The target is ATP synthase F0F1 subunit epsilon.

Target sequence, with residues cited unprefixed: MKIKIVTPYKIVEFNNAKLIVFKTVEGEMGVLDKRAPIITKLAISDVRIQTEEGEEKLKVIDGFLHCDGNSNVVILTEEVGKPEEFDPHKFRKEE

Starting antibody Fv, with heavy (H:) and light (L:) chains each numbered sequentially: VH: QVQLVQSGAEVKKPGASVKVSCKASGYTSTIYLLSWVRQAPGQGLEWMGWILIGSGITSYNQKLQGRVTMTTDTSTSTAYMELRSLRSDDTAVYYCARGRADDRASFYYWGQGTLVTVSS VL: DIVMTQSPDSLAVSLGERATINCKSSQSLLSPKPKRNLLTWYQQKPGQPPKLLIYWGSRRASGVPDRFSGSGSGTDFTLTISSLQAEDVAVYYCQSSKNFRPTFGQGTKLEIK

This is the structural model for those sequences.
């Protein structure tokens, strides 16, 4: 499964992902390889990506996720980074 | 170098639909947002929406929700904007515009514009 | 949506003099990471598409003369032309790109006095 996380400034890629877990406004959701097509809106949340080398945890700031059903996932978000790089008080106040 | 070439001017009656094309030339192998922006005569710029080339995710201006559809044909490097249920106040020049890989949300490249006239 | 308000709506400036155009946003345009103002300035001449002048509040696009500068942060932004030339007669627009939902100011018409 290929995952592309697109921001205004960069693309972050994962070429051999097995699972992505993310949060929507309705709850946490996971996408496995060869999943049925889905488009959903993301909440401000942690995203977990499992690869052969282990699990990577990232934070995204709102956005959209599109799974095309052919092992391609695209996330459009304003920001992506490691969770420790974000100020939790700032985002709690913005809710 | 990226160029955006749009379809020619159109004259429509109220209630009709219009579909404007925007063909990209130059190398466009990366994911980018393609926006449509319109400008009524003597008026300012109004963003209509964007489509994320490469995935098909769209976002539309709330004022136009339900009347606008944006699509792409990657085999011809062409994007389309369709506006339905035309009114006389939809008379405008319609632009396609896009950003760069390091600044996708600003409009570095613009099409030449397509005049759409809606008159009875 | 973020409302962008420009002032003045129009101005006339003598050749070689300084022109100043203001833009105010209804919300802060400062991105927390990277720290950037999501504010863009465009120039539009009659019969032409807009041309990008300034991005991220203060960075000049390639080929834009040094007399154009952008300043400000958060909600208050300024476009300055330090020495007006005849080819600078145009309408100028600011734009927020925050939340991937572009909104434009109403425009400022710049004329020679």
């Amino acid at each position: 499964m290929k995952i592309k996380i697109v921001t205004p400034y960069k693309i972050v890629e994962f070429n051999n992902a097995k699972l992505i877990v993310f949060k929507t406004v309705e709850g946490e959701m996971g996408v496995l390889d060869k999943r049925a097509p889905i488009i959903t809106k993301l909440a401000i949340s942690d995203v977990r990506i499992q690869t052969e080398e282990g699990e990577e945890k990232l934070k995204v700031i709102d956005g959209f996720l599109h799974c095309d059903g052919n092992s391609n996932v695209v996330i459009l978000t304003e920001e992506v980074g490691k969770p420790e790089e974000f100020d939790p008080h700032k985002f709690r106040k913005e809710e | 170098q990226v160029q955006l070439v749009q379809s020619g001017a159109e004259v429509k009656k109220p209630g009709a639909s219009v579909k404007v094309s925007c063909k990209a030339s130059g190398y466009t192998s990366t994911i980018y947002l393609l926006s449509w922006v319109r400008q009524a005569p003597g008026q300012g710029l109004e963003w209509m929406g964007w489509i994320l080339i490469g995935s098909g995710i769209t976002s539309y201006n709330q004022k136009l929700q339900g009347r606008v559809t944006m699509t792409t044909d990657t085999s011809t490097s062409t994007a389309y904007m369709e506006l339905r249920s035309l009114r006389s106040d939809d008379t405008a020049v319609y632009y396609c515009a896009r950003g760069r890989a390091d600044d996708r949300a600003s409009f570095y490249y613009w099409g030449q514009g397509t005049l759409v006239t809606v008159s009875s | 949506d973020i409302v962008m308000t420009q002032s003045p709506d129009s101005l006339a400036v003598s050749l070689g003099e300084r022109a100043t155009i203001n833009c105010k946003s209804s919300q802060s345009l400062l991105s927390p990471k990277p720290k950037r103002n999501l504010l863009t300035w465009y120039q539009q001449k009659p019969g032409q598409p807009p041309k990008l002048l300034i991005y991220w509040g203060s960075r000049r696009a390639s080929g834009v003369p040094d007399r154009f500068s952008g300043s400000g942060s958060g909600t208050d932004f300024t476009l300055t032309i330090s020495s007006l030339q005849a080819e600078d007669v145009a309408v100028y627009y600011c734009q927020s790109s925050k939340n991937f939902r572009p909104t434009f100011g109403q425009g400022t018409k710049l004329e020679i006095k």

The structures and binding changes described here all come from computation, and none has been measured.

## Mutant 1: L:K33L

L:K33L leaves computed binding about where it is in the starting design, which remains the reference. The CDR-L1 lysine forms a salt bridge with target E85 but also sits near the like charge of target K10. Leucine gives up both, keeps the backbone hydrogen bond to E79, and lies against E85 and F86. The lost attraction may be offset by less repulsion and the new nonpolar contact.

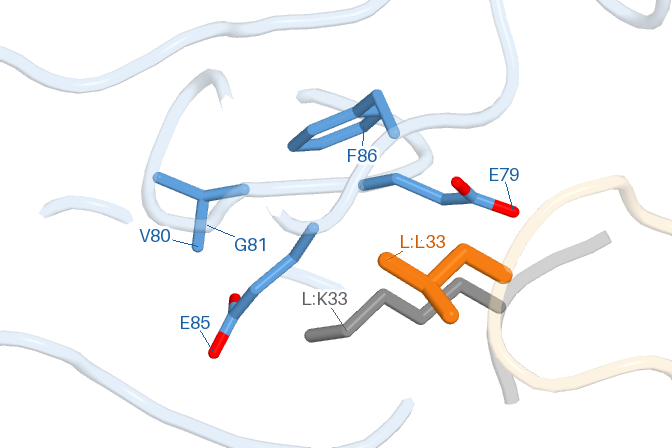
L:K33L near target E79, E85 and F86, with the old side chain in gray, the new one in orange and target residues in blue. The close-ups each come from a single predicted structure, whose polar contacts are dashed; the text follows the consensus of the predictions, so the two can differ.

## Mutant 2: H:S55T

Computed binding holds level with H:S55T, and the mutation is not kept. In CDR-H2, serine touches target V74 and hydrogen-bonds to target H66 through its backbone. Threonine does the same and, being a methyl group larger, also rests against H66. Elsewhere, L:R36 comes into contact with Y9. The extra bulk fits but brings no evident benefit.

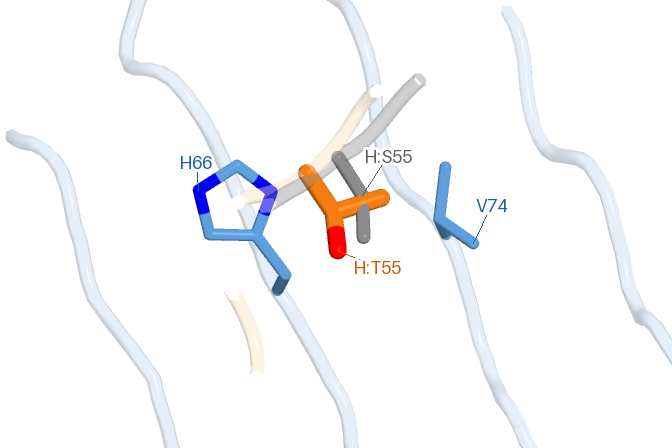
H:S55T beside target H66 and V74.

## Mutant 3: H:L33R/L:F100W

H:L33R/L:F100W sends computed binding far down, so the reference stands. Originally H:L33 in CDR-H1 grazes target L76, while L:F100 in CDR-L3 covers T7, P8 and L76 through E78. The mutant cannot be placed reliably on the target, so its contacts are unknown. A charge beside the nonpolar L76 could be costly, as could a larger ring in a well-filled site, but the two effects cannot be separated.

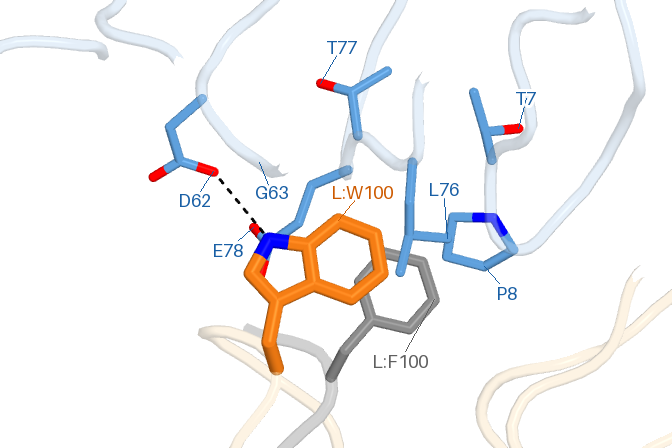
L:F100W with target T7, P8, L76, T77 and E78.

## Mutant 4: L:F100Y

With L:F100Y, computed binding is essentially unchanged, and phenylalanine stays. Tyrosine preserves the ring's contacts with target P8, L76, T77 and E78, loses the one with T7, and hydrogen-bonds to the T77 backbone. A hydroxyl must shed water to make such a bond, which may be why it yields no net gain.

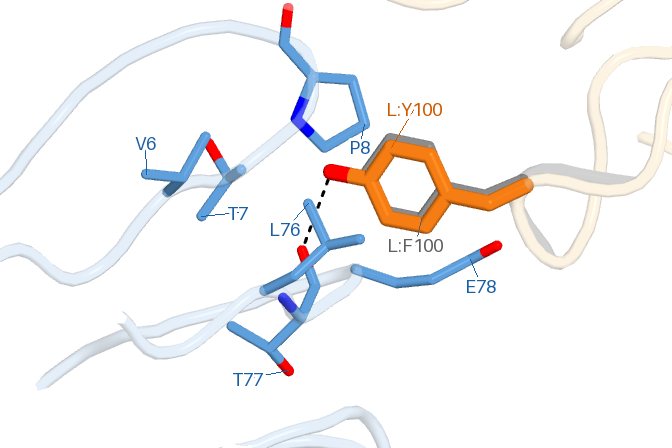
L:F100Y among target T7, P8, L76, T77 and E78.

## Mutant 5: H:S55L/H:R104W

Computed binding goes down for H:S55L/H:R104W, and neither mutation is adopted. In the reference, H:S55 sits by target H66 and V74. H:R104 in CDR-H3 lies along V6, P8 and I11, hydrogen-bonds to the T7 backbone, and makes a backbone-to-backbone bond with P8. The mutant has no trustworthy modelled arrangement to compare. Leucine may crowd the first site, or rigid tryptophan may be unable to follow arginine's path.

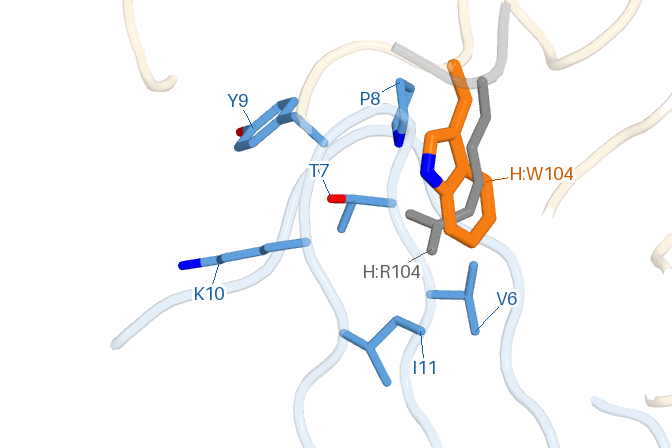
H:R104W beside the target stretch from V6 to I11.

## Mutant 6: H:G56L

H:G56L raises computed binding and becomes the reference. Glycine at this CDR-H2 position has no lasting contact with the target. Leucine settles against target H66 and makes a backbone hydrogen bond to it, while neighboring H:S55 loses its own. Since that bond in effect just moves along the loop, the gain probably comes from the new side chain covering the histidine.

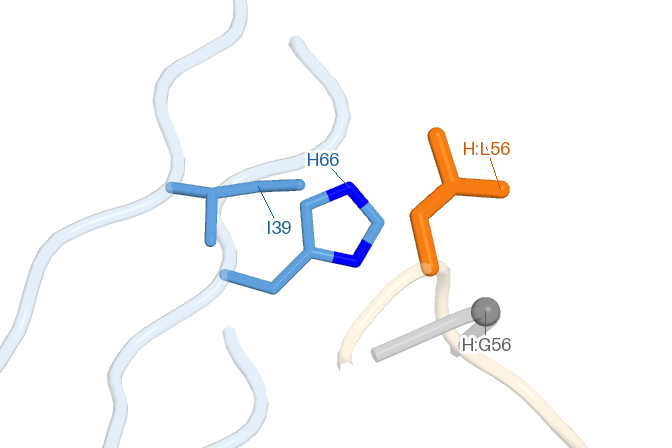
H:G56L next to target I39 and H66.

## Mutant 7: H:S55T/L:L38Y

Computed binding goes up with H:S55T/L:L38Y, and both mutations join H:G56L in the reference. Threonine turns serine's now marginal contacts with target H66 and V74 into firm ones. In CDR-L1, L:L38 only brushes Y9 and E78, whereas tyrosine leans on E78 and hydrogen-bonds to E79, a natural partner for its hydroxyl. L:K33 also gains a bond to the V80 backbone, while H:L56 loses its bond to H66 and H:R104 its contact with V6.

The neutral result for H:S55T alone points toward the tyrosine. However, that comparison had glycine at H:56, so the credit remains uncertain.

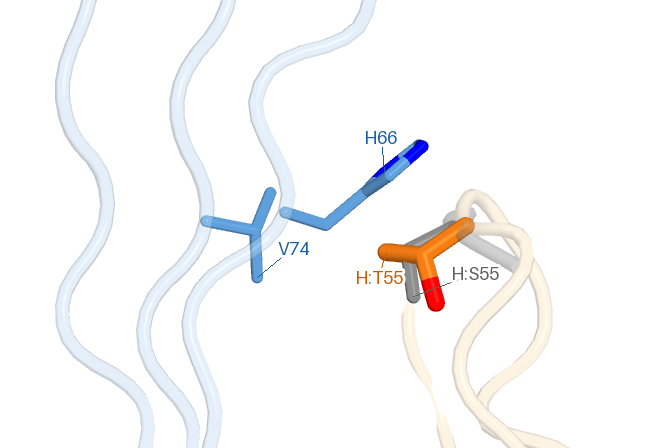
H:S55T with target H66 and V74.

## Mutant 8: H:T30S/H:R100K

H:T30S/H:R100K makes no appreciable difference to computed binding and is set aside. Before and after, H:30 in CDR-H1 just reaches target K4, and H:100 in CDR-H3 just reaches P8. Both swaps preserve the residue's chemistry at a position with little contact, which is consistent with the flat result.

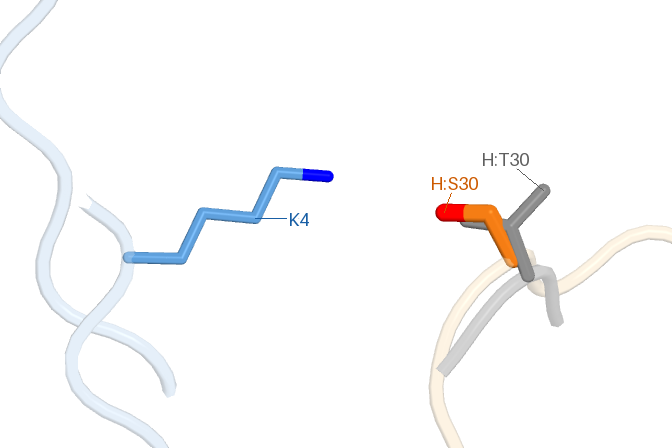
H:T30S near target K4.

## Mutant 9: H:D103N/L:P32L

The pair H:D103N/L:P32L also leaves computed binding level, so the reference is unchanged. H:103 in CDR-H3 bonds to target P8 backbone to backbone, which asparagine does as readily as aspartate. In CDR-L1, proline contacts E79 and F91, while leucine keeps F91 and exchanges E79 for I61 and K90. H:R104 regains V6. These rearrangements add up to no apparent advantage.

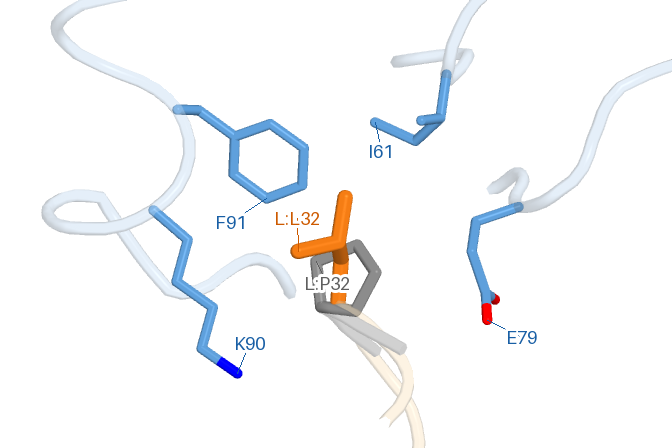
L:P32L with target I61, E79, K90 and F91.

## Mutant 10: H:R104Y/L:K98R

H:R104Y/L:K98R lowers computed binding and is dropped. Tyrosine keeps the backbone bond with target P8 and contacts T7, P8 and L76, but lacks arginine's reach to I11 and its bonds to the T7 and K10 backbones. In CDR-L3, L:R98 forms a salt bridge with E78, which lysine hardly meets.

Other contacts shift too: H:L56 gains I39, L:Y38 gains P8 and L:F100 gains G63, while H:A105 leaves P8 and L:K33 moves away from K10 and V80. Losing H:R104 is a plausible cause, though it is not isolated here. The new salt bridge does not ensure an overall gain.

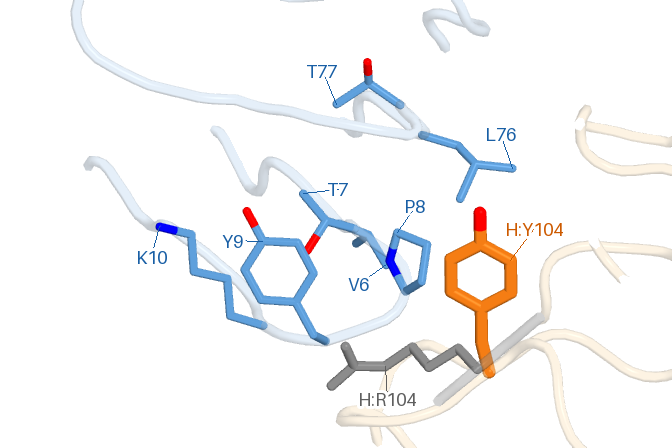
H:R104Y beside target V6 through K10, L76 and T77.

## Mutant 11: H:I31L/L:P34S

With H:I31L/L:P34S, computed binding goes up, and both mutations are carried into the reference. In CDR-H1, isoleucine by now contacts only target V74. Leucine, branching farther from the backbone, spreads across K4, V6, I11 and V74, a largely nonpolar strand surface. In CDR-L1, serine keeps proline's contact with Y9 and hydrogen-bonds to E79 through both backbone and side chain. Proline has neither the amide hydrogen nor the hydroxyl to donate to that acid.

H:L56 also picks up I39, while L:Y38 loses its bond to E79 and H:R104 its bonds to the T7 and K10 backbones. Either mutation, or both, could account for the gain.

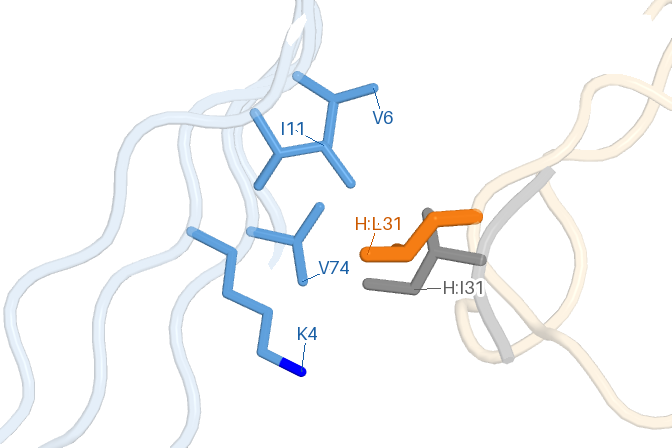
H:I31L against target K4, V6, I11 and V74.

## Mutant 12: H:L56I

Computed binding falls with H:L56I, so leucine is retained. Both isomers contact target I39 and H66, and the contacts therefore do not explain the drop. Isoleucine's branch next to the backbone may suit this loop less well, particularly at a position that began as glycine.

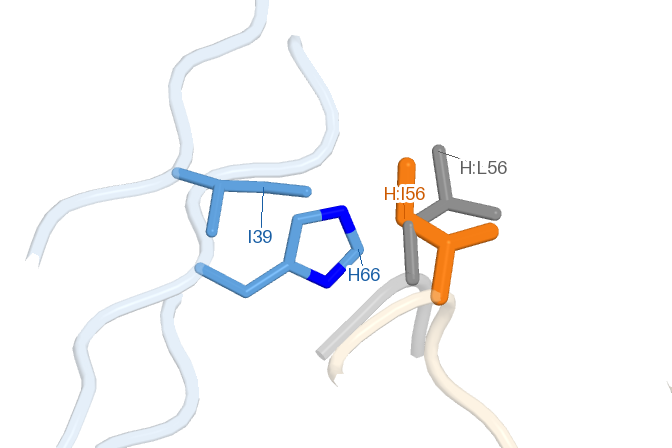
H:L56I beside target I39 and H66.

## Mutant 13: H:L33S

H:L33S brings computed binding sharply down and is rejected. Leucine has only a glancing contact with target L76, and serine has no steady contact at all. On the other chain, L:K33 loses its contact with E85 and L:Y38 with E78. The drop is out of proportion to leucine's direct role, suggesting that it supports the surrounding loops or fills space that serine leaves empty.

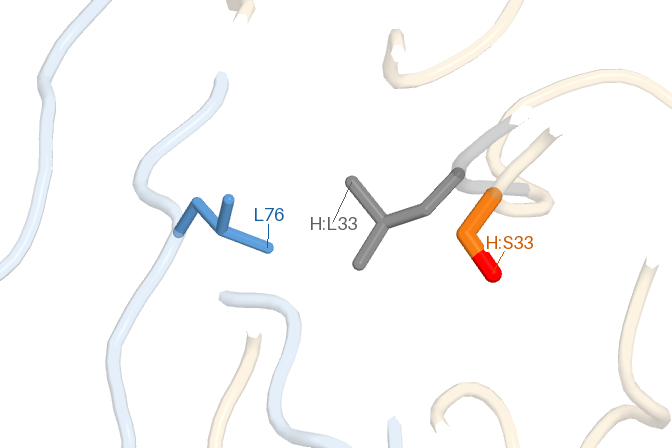
H:L33S near target L76.

## Mutant 14: H:L33F/L:S34H

Computed binding goes far down with H:L33F/L:S34H, and the reference stays. Phenylalanine meets target L76 more fully than leucine does, but H:W50 loses F64 and H:L56 loses I39. Histidine at L:34 gives up serine's contact with Y9 and its hydrogen bonds to E79, and merely skims K90. The larger rings may push the antibody out of position, though the share due to each is unknown.

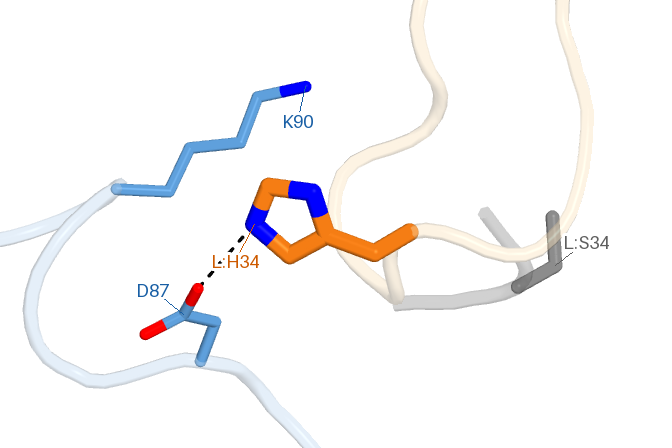
L:S34H near target D87 and K90, with the old binder superimposed on the new pose.

## Mutant 15: H:R104V

H:R104V causes a large fall in computed binding, so arginine is kept. Valine retains both the backbone bond and the contact with target P8, but no longer reaches I11. H:A105 and L:W56 also lose P8. New contacts from L:Y38 to P8 and from L:K33 to F91, plus an L:K33 salt bridge with E79, do not compensate. This single mutation suggests that the arginine side chain matters in its own right, perhaps by keeping the neighboring residues seated around P8.

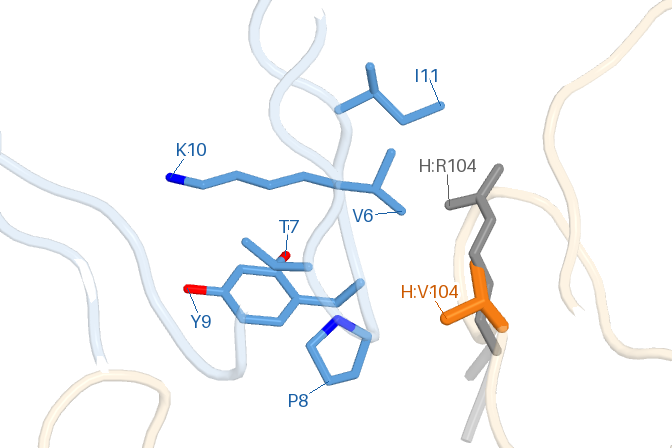
H:R104V beside target T7, P8 and I11.

## Mutant 16: L:P32R

Computed binding barely moves with L:P32R, which is not taken forward. Proline rests against target K90, whereas arginine finds no consistent partner, possibly because it turns away from that like charge. L:Y38 recovers its hydrogen bond to E79. Together with the earlier leucine variant, this suggests that L:32 contributes little.

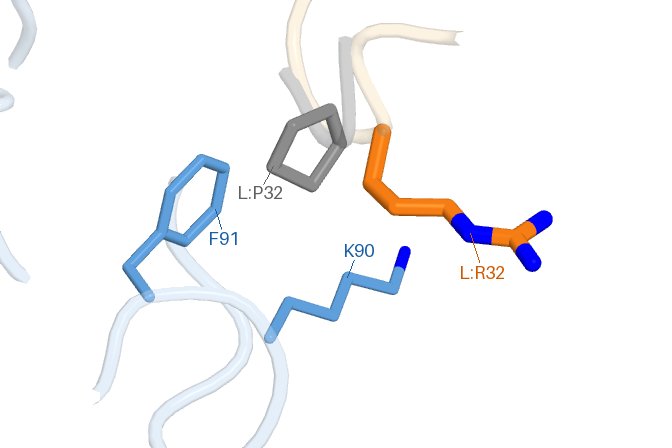
L:P32R near target K90 and F91.

## Mutant 17: H:L56V

H:L56V takes computed binding down, and leucine again stays. The shorter valine touches target H66 but loses I39, while L:K33 gains a contact with G81. Reach cannot be the whole explanation at H:56, since isoleucine keeps I39 and also does worse. Both replacements branch at the beta carbon, which points to shape or backbone preference.

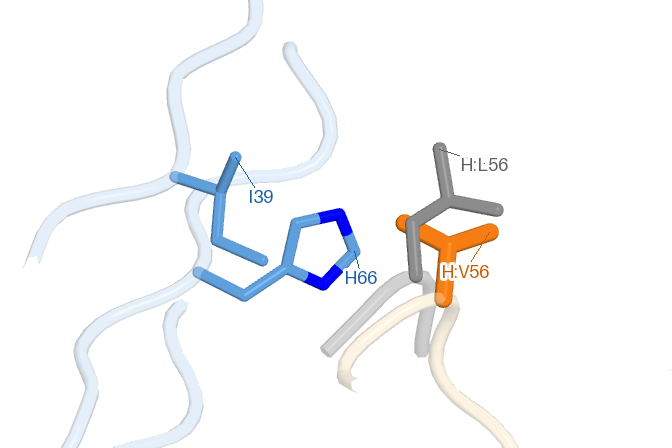
H:L56V with target I39 and H66.

## The resulting design

The best design is mutant 11, which carries H:I31L/H:S55T/H:G56L/L:P34S/L:L38Y. Its computed binding is far above that of the starting antibody, and its interface is modelled with confidence.

Final sequence: VH: QVQLVQSGAEVKKPGASVKVSCKASGYTSTLYLLSWVRQAPGQGLEWMGWILIGTLITSYNQKLQGRVTMTTDTSTSTAYMELRSLRSDDTAVYYCARGRADDRASFYYWGQGTLVTVSS VL: DIVMTQSPDSLAVSLGERATINCKSSQSLLSPKSKRNYLTWYQQKPGQPPKLLIYWGSRRASGVPDRFSGSGSGTDFTLTISSLQAEDVAVYYCQSSKNFRPTFGQGTKLEIK

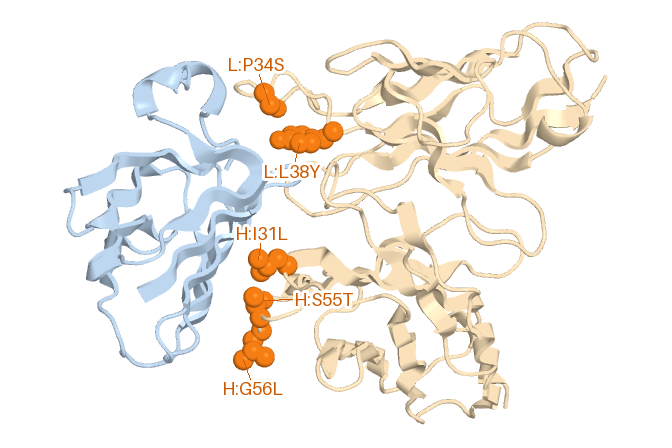
The whole final complex, with the target in pale blue, the binder in pale orange and the side chains that differ from the start as orange spheres.

## What the predictions favor

On the target's strands, the predictions favor well-fitted, mostly nonpolar side chains. H:L31 covers K4, V6, I11 and V74, while H:W50, H:T55, H:L56 and H:I57 together cover I39, F64, H66, V74 and L76. The clearest preference is for leucine at H:56, where it outperforms glycine, isoleucine and valine. H:33 is best left as leucine despite its slight contact, since every mutant that changes it does far worse, although only serine is tested alone.

Around target P8 and Y9, the models favor the long arginine at H:104, supported by H:A105, L:R36, L:W56 and an aromatic residue at L:100, where phenylalanine and tyrosine perform alike. Valine at H:104 is very costly, and both double mutants with an aromatic residue there lose ground.

At the acidic E78 and E79, the preferred design offers neutral polar groups: L:S31 and L:S34 hydrogen-bond to E79, the L:N99 backbone bonds to E78, and L:Y38 lies against E78. The evidence for L:S34 and L:Y38, like that for H:L31 and H:T55, comes from paired mutations.

Salt bridges look less decisive, as the one from L:K33 to E85 can be traded away and mutants that gain one still decline. H:30, H:100, H:103 and L:32 tolerate the changes tried without benefit. The predictions argue most against disturbing H:L33 or H:R104, or placing a beta-branched residue at H:56.